Mutations in a nanobody directed at the bacterial protein Soj

A largely helical site on the bacterial sporulation initiation inhibitor protein Soj posed a mixed chemical problem. Aliphatic and aromatic side chains lay among acids, bases and hydroxyl groups, so a binder had to cover nonpolar surface without burying polar groups unpaired. All structures and binding effects described here were computed rather than measured and, however plausible, remain predictions.

Target sequence: MINRKTIAIANQKGGVGKTNITFNLSGALAERKKRILLIDLDQQGNLSSALLNNIYNLDTTIVDILLDDATPVTQVIQKTSFPNIDIIPSNIDLSRIDIHLAAEPDAQYFLVDKLKEIRDSYHYIFIDCPPSLGLATRIGLVAADEVIIPLECHEWAVKGTAYLRGAIAKIRKRANPKLKIMGYLINRFDGRRKLEEIYRDTILESFKGKVFKVHLKNSVKYAETATFKMPITSYLPSSEQAEEYRKLAREILGYG

Starting nanobody (VHH) sequence: QVQLVESGGGLVQAGGSLRLSCAASGSISSINIMGWYRQAPGKQRELVAAISNKEKAGYADSVKGRFTISRDNAKNTVYLQMNSLKPGDTAVYYCNLDQFDPEDFEEYWGQGTQVTVSS

Co-folded model of the target and the binder:
């Protein structure tokens, strides 16, 4: 039995770095010889574009297994140029699920049902959720064991998670009782700014042990990883930024 | 619910001082951040200063060294001491309370108090 966890990365707010976290965390885990499957649930396809060429002409995407029960999940999995990282990609065609699945009462289960076919093939499955609480996010959360919630340390960051936390609680009651928050991940932190320290310390006091110990710093080098299509551990392996993601990977592995 | 009542605004000459107060009442979480924002005509509301329940304070660059935020947790009251006031400090000043209750996160605002700094 190899499958360890399916982890959703979710926040309803855009621009909090979900895709960049998914991309770089997968690289740090793959560096440790973990077999990783990434699932892109955003019609913008940013995760897919970071790992594949020309997402506009993909033969198959996530939508094919969501709209057709007969399509095996292995048919839509693509290898990447990075060892131990595979992807189920997305593009604009994912927008079709809102219309085609509108009257389908079991749509929220379609991804988790497909993932049963490959449950022993990967150590970790990461689901990059869109910045919304629509059907795609619900599909991702029903398929997940745990959720990572990225946060920034500003005066409105924690308030912006309220609807997502409510959605998680609602899904936990019925559709996915095992779903839990793995942790809150502080992203784009600037420790030189006193106001960010105040918000960080207050978040730590309020959430206690539910916040990851590593706090990802603000750095232009993370934006460069998407441009050059290389996870930070491959792009700048000796950097402080790569070490931040190695620490995050160790936390997820339980260091144990 | 929480209510915030501000006081202490007014007209002052450049170089002068004012002290703003804001009393919070109602169901206040022990983990919170209180702060002062300001909004000048035609401008966006901006954070001036914030202070946590543990009295750790931070300031916007434009007021650092001139303004001091403090709080009395027993009274749930936050203060802003404004020294060396400049005409550019003219604005409506709003008190803010951000609650950090893991069950419910809420923010509350005062009605605002006018501060006018004449040249």
């Amino acid at each position: 039995m190899i499958n360890r966890k399916t982890i959703a990365i979710a926040n309803q707010k855009g621009g909090v770095g979900k895709t960049n976290i998914t991309f770089n965390l997968s690289g740090a885990l793959a560096e440790r010889k973990k077999r990783i499957l990434l699932i892109d649930l955003d019609q913008q396809g940013n995760l897919s574009s970071a790992l594949l060429n020309n997402i506009y002409n993909l033969d198959t995407t996530i939508v094919d297994i969501l709209l057709d029960d007969a399509t095996p999940v292995t048919q839509v999995i693509q290898k990447t140029s990075f060892p131990n990282i595979d992807i189920i990609p997305s593009n604009i065609d994912l927008s079709r699920i809102d219309i085609h699945l509108a009257a389908e009462p079991d749509a929220q289960y379609f991804l988790v049902d497909k993932l049963k076919e490959i449950r022993d093939s990967y150590h970790y499955i990461f689901i990059d959720c869109p910045p919304s609480l629509g059907l795609a996010t619900r599909i991702g959360l029903v398929a997940a064991d745990e959720v990572i919630i990225p946060l920034e340390c500003h005066e409105w960051a924690v308030k912006g998670t309220a609807y997502l936390r409510g959605a998680i609680a609602k899904i936990r009651k019925r559709a996915n009782p095992k779903l839990k928050i793995m942790g809150y991940l502080i992203n784009r932190f600037d420790g030189r700014r006193k106001l960010e320290e105040i918000y960080r310390d207050t978040i730590l006091e309020s959430f206690k042990g539910k916040v990851f110990k590593v706090h990802l710093k603000n750095s232009v080098k993370y934006a460069e990883t998407a441009t050059f299509k290389m996870p930070i551990t491959s792009y700048l392996p000796s950097s402080e930024q790569a070490e931040e993601y190695r620490k995050l990977a160790r936390e997820i592995l339980g260091y144990g | 619910q929480v209510q915030l009542v501000e006081s202490g605004g007014g007209l002052v000459q450049a170089g002068g001082s004012l002290r703003l107060s804001c009393a919070a009442s109602g169901s206040i979480s022990s983990i919170n951040i209180m702060g002062w924002y300001r909004q000048a005509p035609g401008k966006q509301r901006e954070l001036v200063a914030a202070i946590s329940n543990k009295e750790k304070a931070g300031y916007a660059d434009s007021v650092k060294g001139r303004f001091t935020i403090s709080r009395d947790n027993a009274k749930n009251t936050v203060y802003l001491q404004m020294n060396s006031l400049k005409p550019g400090d003219t604005a409506v000043y709003y008190c803010n309370l951000d609650q950090f209750d893991p069950e419910d996160f809420e923010e509350y605002w005062g009605q605002g108090t006018q501060v006018t700094v004449s040249s």

Numbering is sequential along each chain and follows no antibody scheme; every residue cited above 119 belongs to the target. In the starting model, binder I33, F100 and F105 covered nonpolar surface, D98 hydrogen-bonded to target Y199, and K56 and E107 formed salt bridges. Each design was made from the incumbent, the best sequence up to that point.

1. D98N replaced the CDR3 aspartate that hydrogen-bonded to target Y199. Versus the incumbent, the variant was predicted to be a far weaker binder, and it was dropped. It could not be placed reliably on the target. Because asparagine keeps the size of aspartate but lacks its charge, the starting pose may have depended on a carboxylate here.

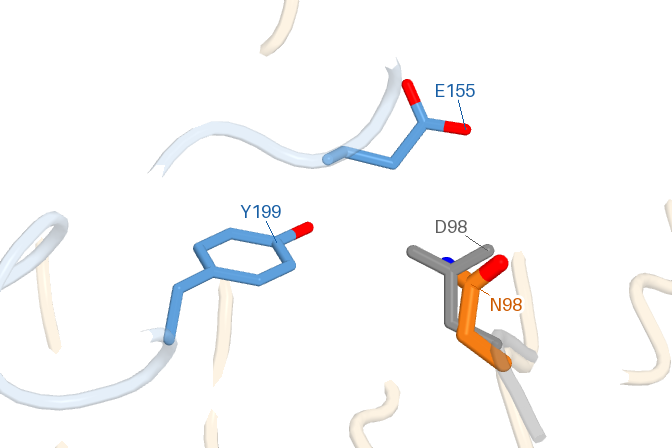
D98N near target E155 and Y199, with the old side chain in gray, the new one in orange and target residues in blue. Each close-up shows one of several predicted models, with close polar atoms joined by dashes; the text goes by what most predictions agree on, which may be fewer bonds.

2. D98Q exchanged the same partner of Y199 for a longer, neutral amide. The variant showed a large predicted loss of affinity and was not kept. Q98 only grazed target E155 and Y199, while binder F100 lost its contact with Y199 and its backbone bond to S206, and F105 left R165. The aspartate's hydrogen bond had probably helped to position CDR3 in this sequence.

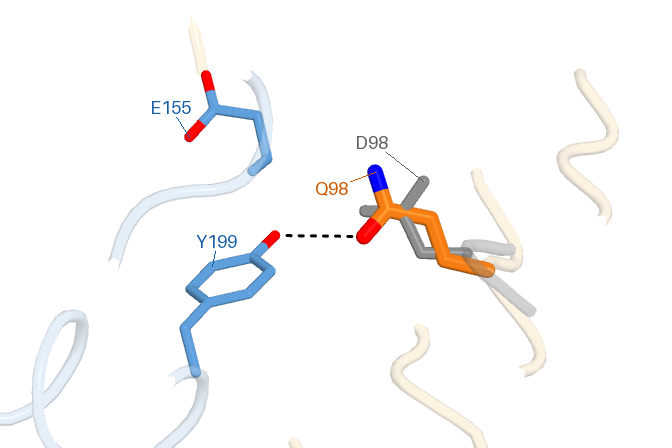
D98Q beside target E155 and Y199.

3. A50V/D98N enlarged a CDR2 alanine that brushed target L195 and I198, and again replaced the aspartate bonded to Y199. Evaluation suggested much poorer predicted binding, so the starting design stood. V50 made only marginal contacts, N98 skimmed E155, and binder F100 parted from Y199. The extra nonpolar bulk apparently could not offset a mutation that had already been unfavorable alone.

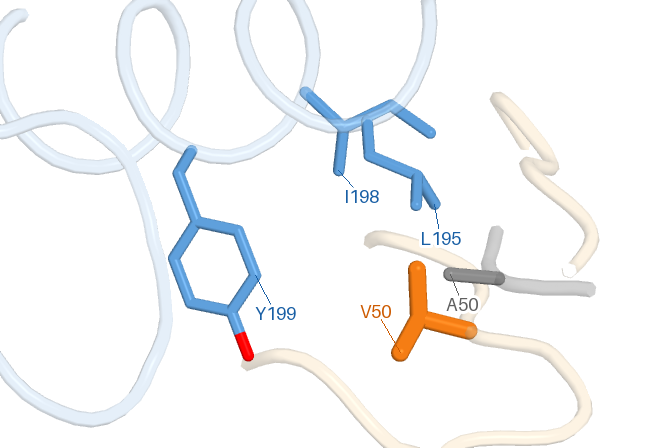
A50V with target L195, I198 and Y199.

4. D98E/F100Y lengthened the acid bonded to Y199 and added a hydroxyl to the CDR3 phenylalanine, which lay against target V158, Y199 and T202 and bonded to S206 through its backbone. The variant was modelled as a weaker binder than the incumbent and was set aside. E98 scarcely reached Y199, Y100 retained only V158 and T202, and binder F105 lost R165 and F207, although L47 gained E155. Keeping the charge was not enough to keep the hydrogen bond, perhaps because the larger residues shifted the loop.

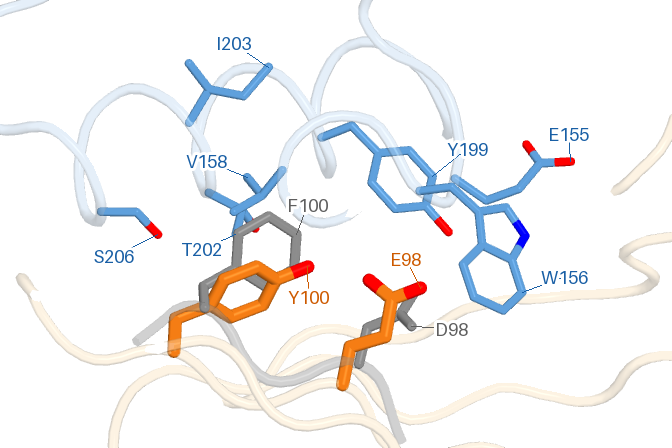
D98E/F100Y among target residues including V158, Y199, T202 and S206.

5. A50F/K56N/P102H altered CDR2 and CDR3 together. A50 had lightly touched target L195 and I198, K56 had rested on I198 and paired with D201, and the P102 backbone had hydrogen-bonded to R165. Predicted affinity fell sharply, and the design was discarded. No dependable pose emerged. Crowding by F50 and removal of the salt bridge were both plausible causes, but they could not be separated from each other or from P102H.

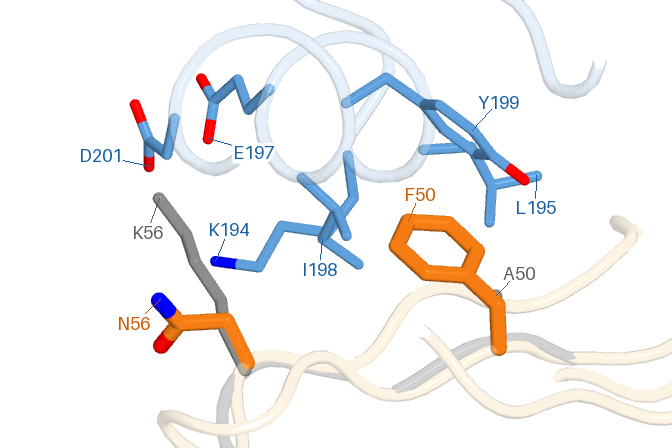
A50F and K56N laid onto the earlier design's pose, near target L195, I198 and D201.

6. I33G removed the CDR1 side chain that sat against target I198, Y199 and T202. The calculation suggested far poorer binding, and isoleucine was retained. The variant had no trustworthy placement. Glycine would leave this mostly nonpolar patch uncovered and make the backbone more flexible, either of which could account for the result.

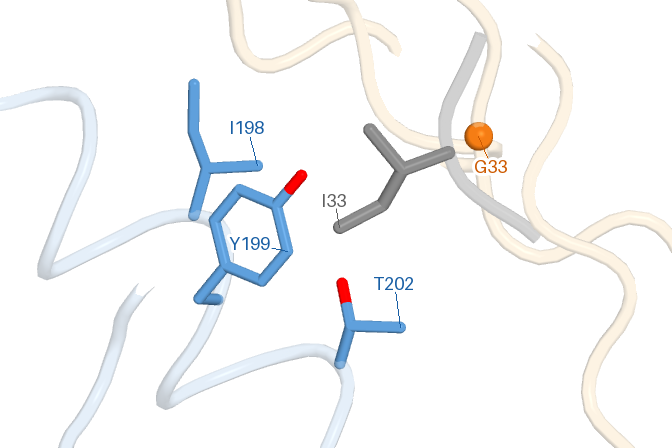
I33G superimposed on the earlier design's pose, with target I198, Y199 and T202.

7. I33Q/D98E/E107Y changed the isoleucine on that patch, the aspartate bonded to Y199, and the CDR3 glutamate paired with target K159. Against the incumbent, the variant was expected to bind much more weakly, and it was rejected. Its pose was too uncertain to assign contacts. A polar amide over nonpolar surface and a missing counter-charge for K159 may both have contributed.

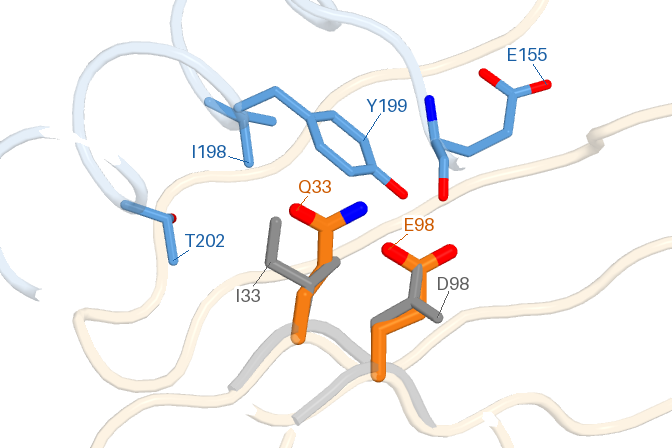
I33Q and D98E laid onto the earlier design's pose, with target E155, I198, Y199 and T202.

8. Y59A truncated a CDR2 tyrosine that made only glancing contact with target L195. The variant gave a predicted gain in affinity and became the incumbent. A59 touched L195 just as lightly, so the direct contacts did not explain the improvement.

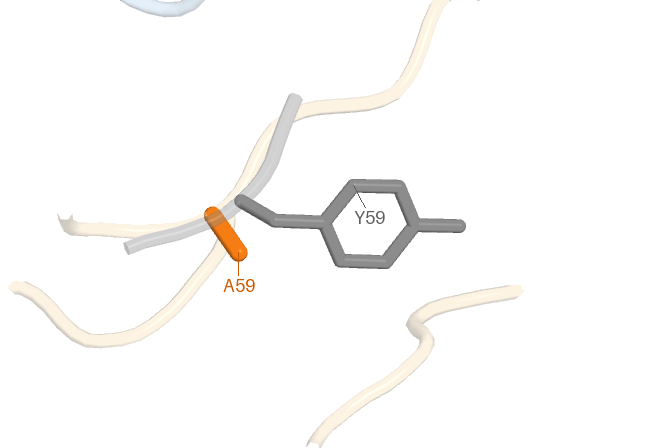
Y59A, with no target residue near enough to be drawn.

9. F100H/P102D replaced the CDR3 ring that covered target V158, Y199 and T202, along with the proline whose backbone bonded to R165. Modelling suggested poorer binding, and neither mutation was carried forward. H100 met T202 and hydrogen-bonded to S206, but D102 found no lasting partner. Binder F105 moved from V158 and R165 to K159, L47 gained Y199, and K56 lost a salt bridge to E197. The more polar loop probably covered the surface around V158 less well.

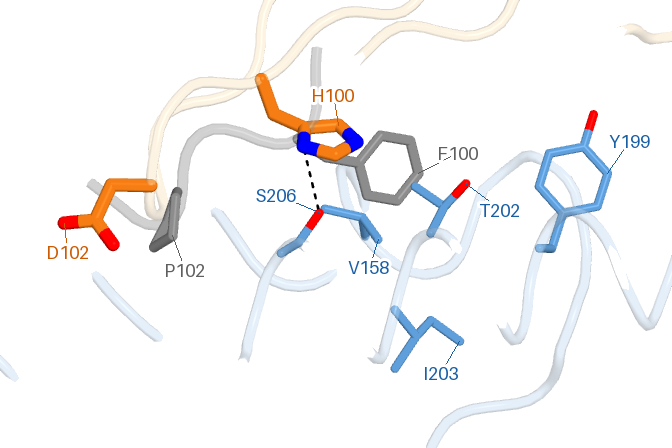
F100H/P102D with target V158, Y199, T202 and S206.

10. N53H/P102G changed a CDR2 asparagine, by then only in slight contact with target E205, and the proline bonded to R165. Versus the incumbent, the variant was predicted to be the stronger binder, and both mutations were adopted. H53 hydrogen-bonded to E205, whereas G102 had no persistent contact. Binder Y37 and N96 engaged K159 and D98 met V158, while F100 gave up Y199, T202 and S206. Histidine's longer reach, a resettling of the more flexible CDR3, or both may have been responsible.

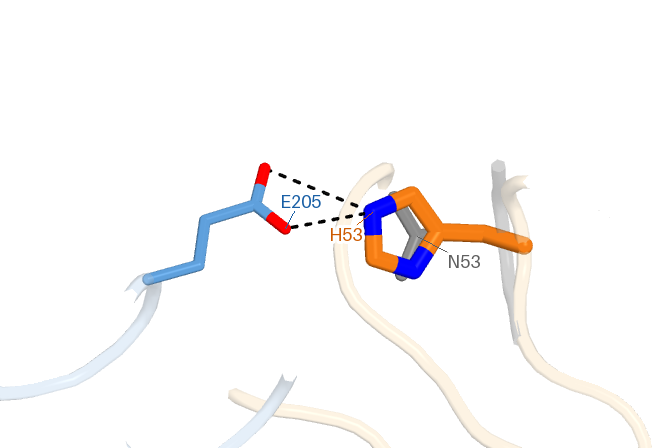
N53H beside target E205.

11. I31P/D98Q/F105V spanned CDR1 and CDR3. In the incumbent, I31 touched target E205, D98 lay against V158 and formed a salt bridge with K159, and F105 covered V158, T202, S206 and F207. Predicted affinity rose, and this design took over. P31 fitted against T202, E205 and S206, Q98 hydrogen-bonded to the E155 backbone, and V105 contacted V158 and K159. Binder K54 paired with E205 and F100 shifted from F207 to V158 and T202, while Y37 and N96 released K159. D98Q had been strongly disfavored in design 2, so its effect probably depended on the surrounding loop, unless the other mutations simply outweighed it.

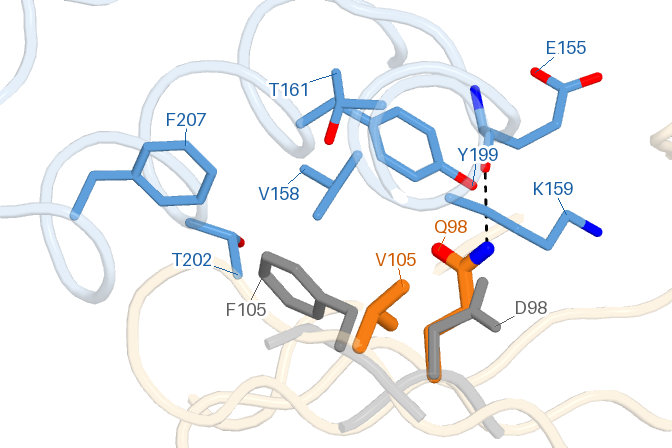
D98Q and F105V among target residues including E155, V158, K159 and F207.

12. I33L moved the branch point of the CDR1 side chain lying on target I198, Y199 and T202. The computed result was poorer binding, and I33 stayed. L33 kept Y199 and T202 but lost I198, and binder P31 drew away from T202. Since the two isomers are similarly hydrophobic, shape appeared to matter at this patch.

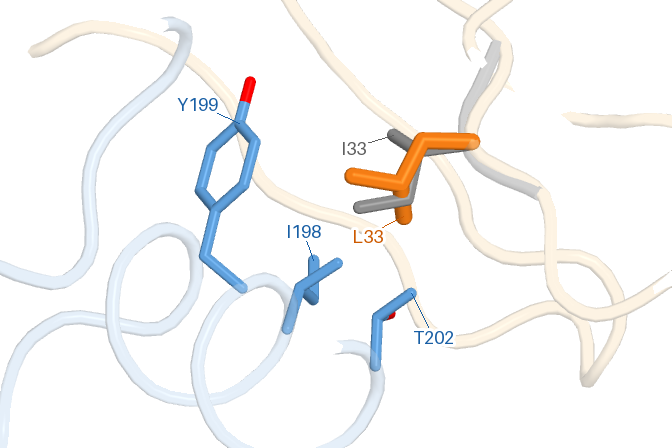
I33L against target I198, Y199 and T202.

13. G102A added a methyl group to the CDR3 glycine, whose backbone now hydrogen-bonded to target S206. The variant was predicted to bind about as well as the incumbent, which was retained. A102 made the same bond, consistent with a main-chain interaction that left room for a small side chain.

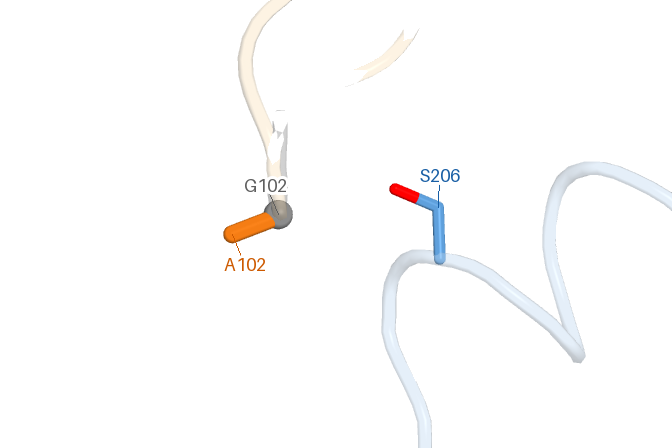
G102A next to target S206.

14. K56S shortened the CDR2 lysine that lay along target I198 and paired with D201. Predicted affinity was near parity, and the mutation was not adopted. S56 gave up those contacts and hydrogen-bonded to K194 instead. The new bond may have compensated, or the salt bridge may have been worth little, as is common at protein surfaces.

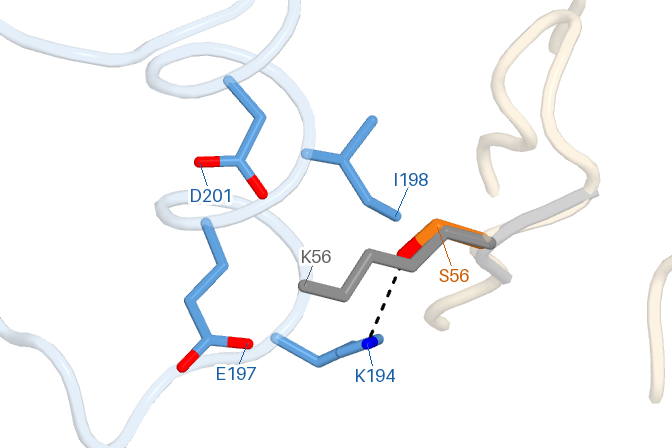
K56S with target K194, E197, I198 and D201.

15. E107D took a methylene from the CDR3 acid that leaned on target K159 and formed a salt bridge with it. Modelling suggested essentially unchanged binding, so E107 remained. D107 preserved both interactions, presumably because the flexible lysine could reach an acid of either length.

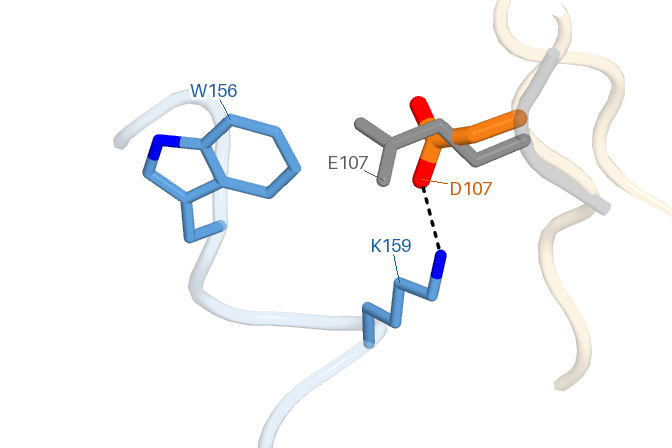
E107D near target W156 and K159.

16. P31A/E107N replaced the CDR1 proline seated on target T202, E205 and S206 and neutralized the partner of K159. Relative to the incumbent, the variant was expected to be the weaker binder, and it was dropped. A31 kept only a faint contact with E205, and N107 moved from K159 to W156. Binder Y37 and W109 also met W156, and Q98 hydrogen-bonded to Y199. These additions apparently did not repay the combined loss of the proline contacts and the salt bridge.

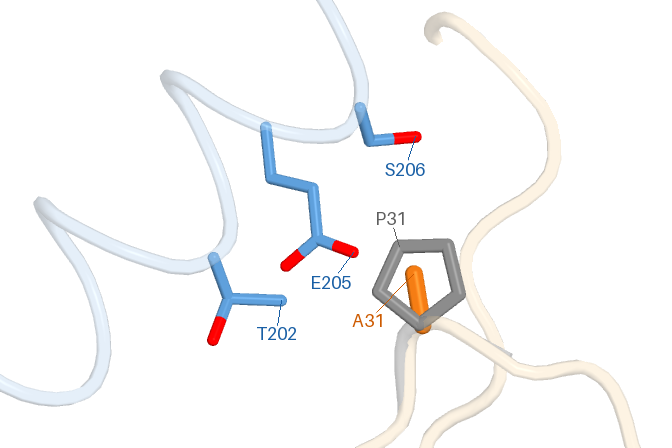
P31A with target T202, E205 and S206.

17. P31K/I33Y/G58W introduced larger side chains into CDR1 and CDR2. P31 had contacted target T202, E205 and S206, I33 had covered I198, Y199 and T202, and G58 had skirted K194, L195 and I198. The predicted loss of affinity was large, and the incumbent stood. No reliable complex was obtained, possibly because the added bulk could not fit against the target helix.

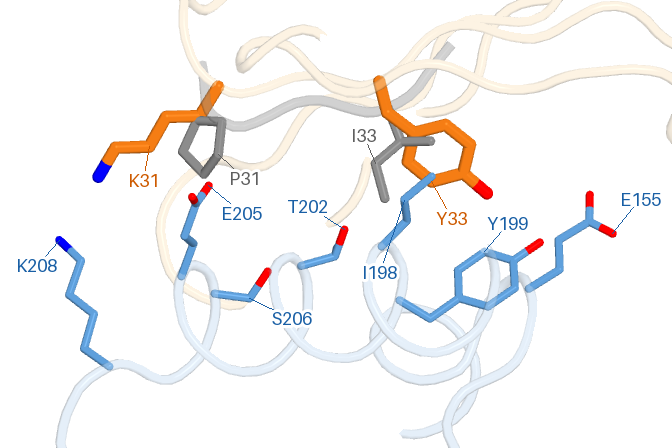
P31K and I33Y laid onto the earlier design's pose, near target I198, Y199, T202, E205 and S206.

The best design overall was design 11, which carried I31P/N53H/Y59A/D98Q/P102G/F105V. It was predicted to bind far better than the starting nanobody, and its interface was modelled with confidence.

Final sequence: QVQLVESGGGLVQAGGSLRLSCAASGSISSPNIMGWYRQAPGKQRELVAAISHKEKAGAADSVKGRFTISRDNAKNTVYLQMNSLKPGDTAVYYCNLQQFDGEDVEEYWGQGTQVTVSS

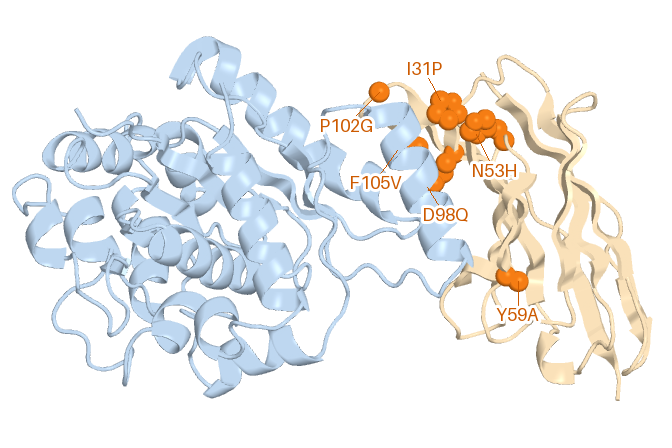
The final complex, with the target in pale blue, the binder in pale orange and side chains that differ from the start as orange spheres.

Taken together, the predictions favored a closely fitted nonpolar center. Binder position 33 gave the clearest evidence, with isoleucine preferred over both glycine and leucine on target I198, Y199 and T202. P31, F100 and V105 extended the cover toward S206 and V158, although these positions were varied only alongside others. Framework Y37 and L47 also lay against the target, near E155.

Around this center, the favored design offered complementary polar groups: H53 and K54 for target E205, D61 for R193, E103 for Y184 and K210, D104 for R165, and an acid of either length at 107 for K159. Position 98 appeared to need a hydrogen-bonding side chain matched to the loop's pose, aspartate at the start and glutamine in the final design. Alanine was preferred to tyrosine at 59 for no evident reason, while 102 accepted glycine or alanine and 56 accepted lysine or serine.

The predictions argued against removing or reshaping I33, and against neutralizing D98 in the otherwise unchanged starting loop. They also disfavored combinations that put a more polar ring at 100, gave up P31 together with the acid at 107, or placed large aromatic side chains at 50 or 58.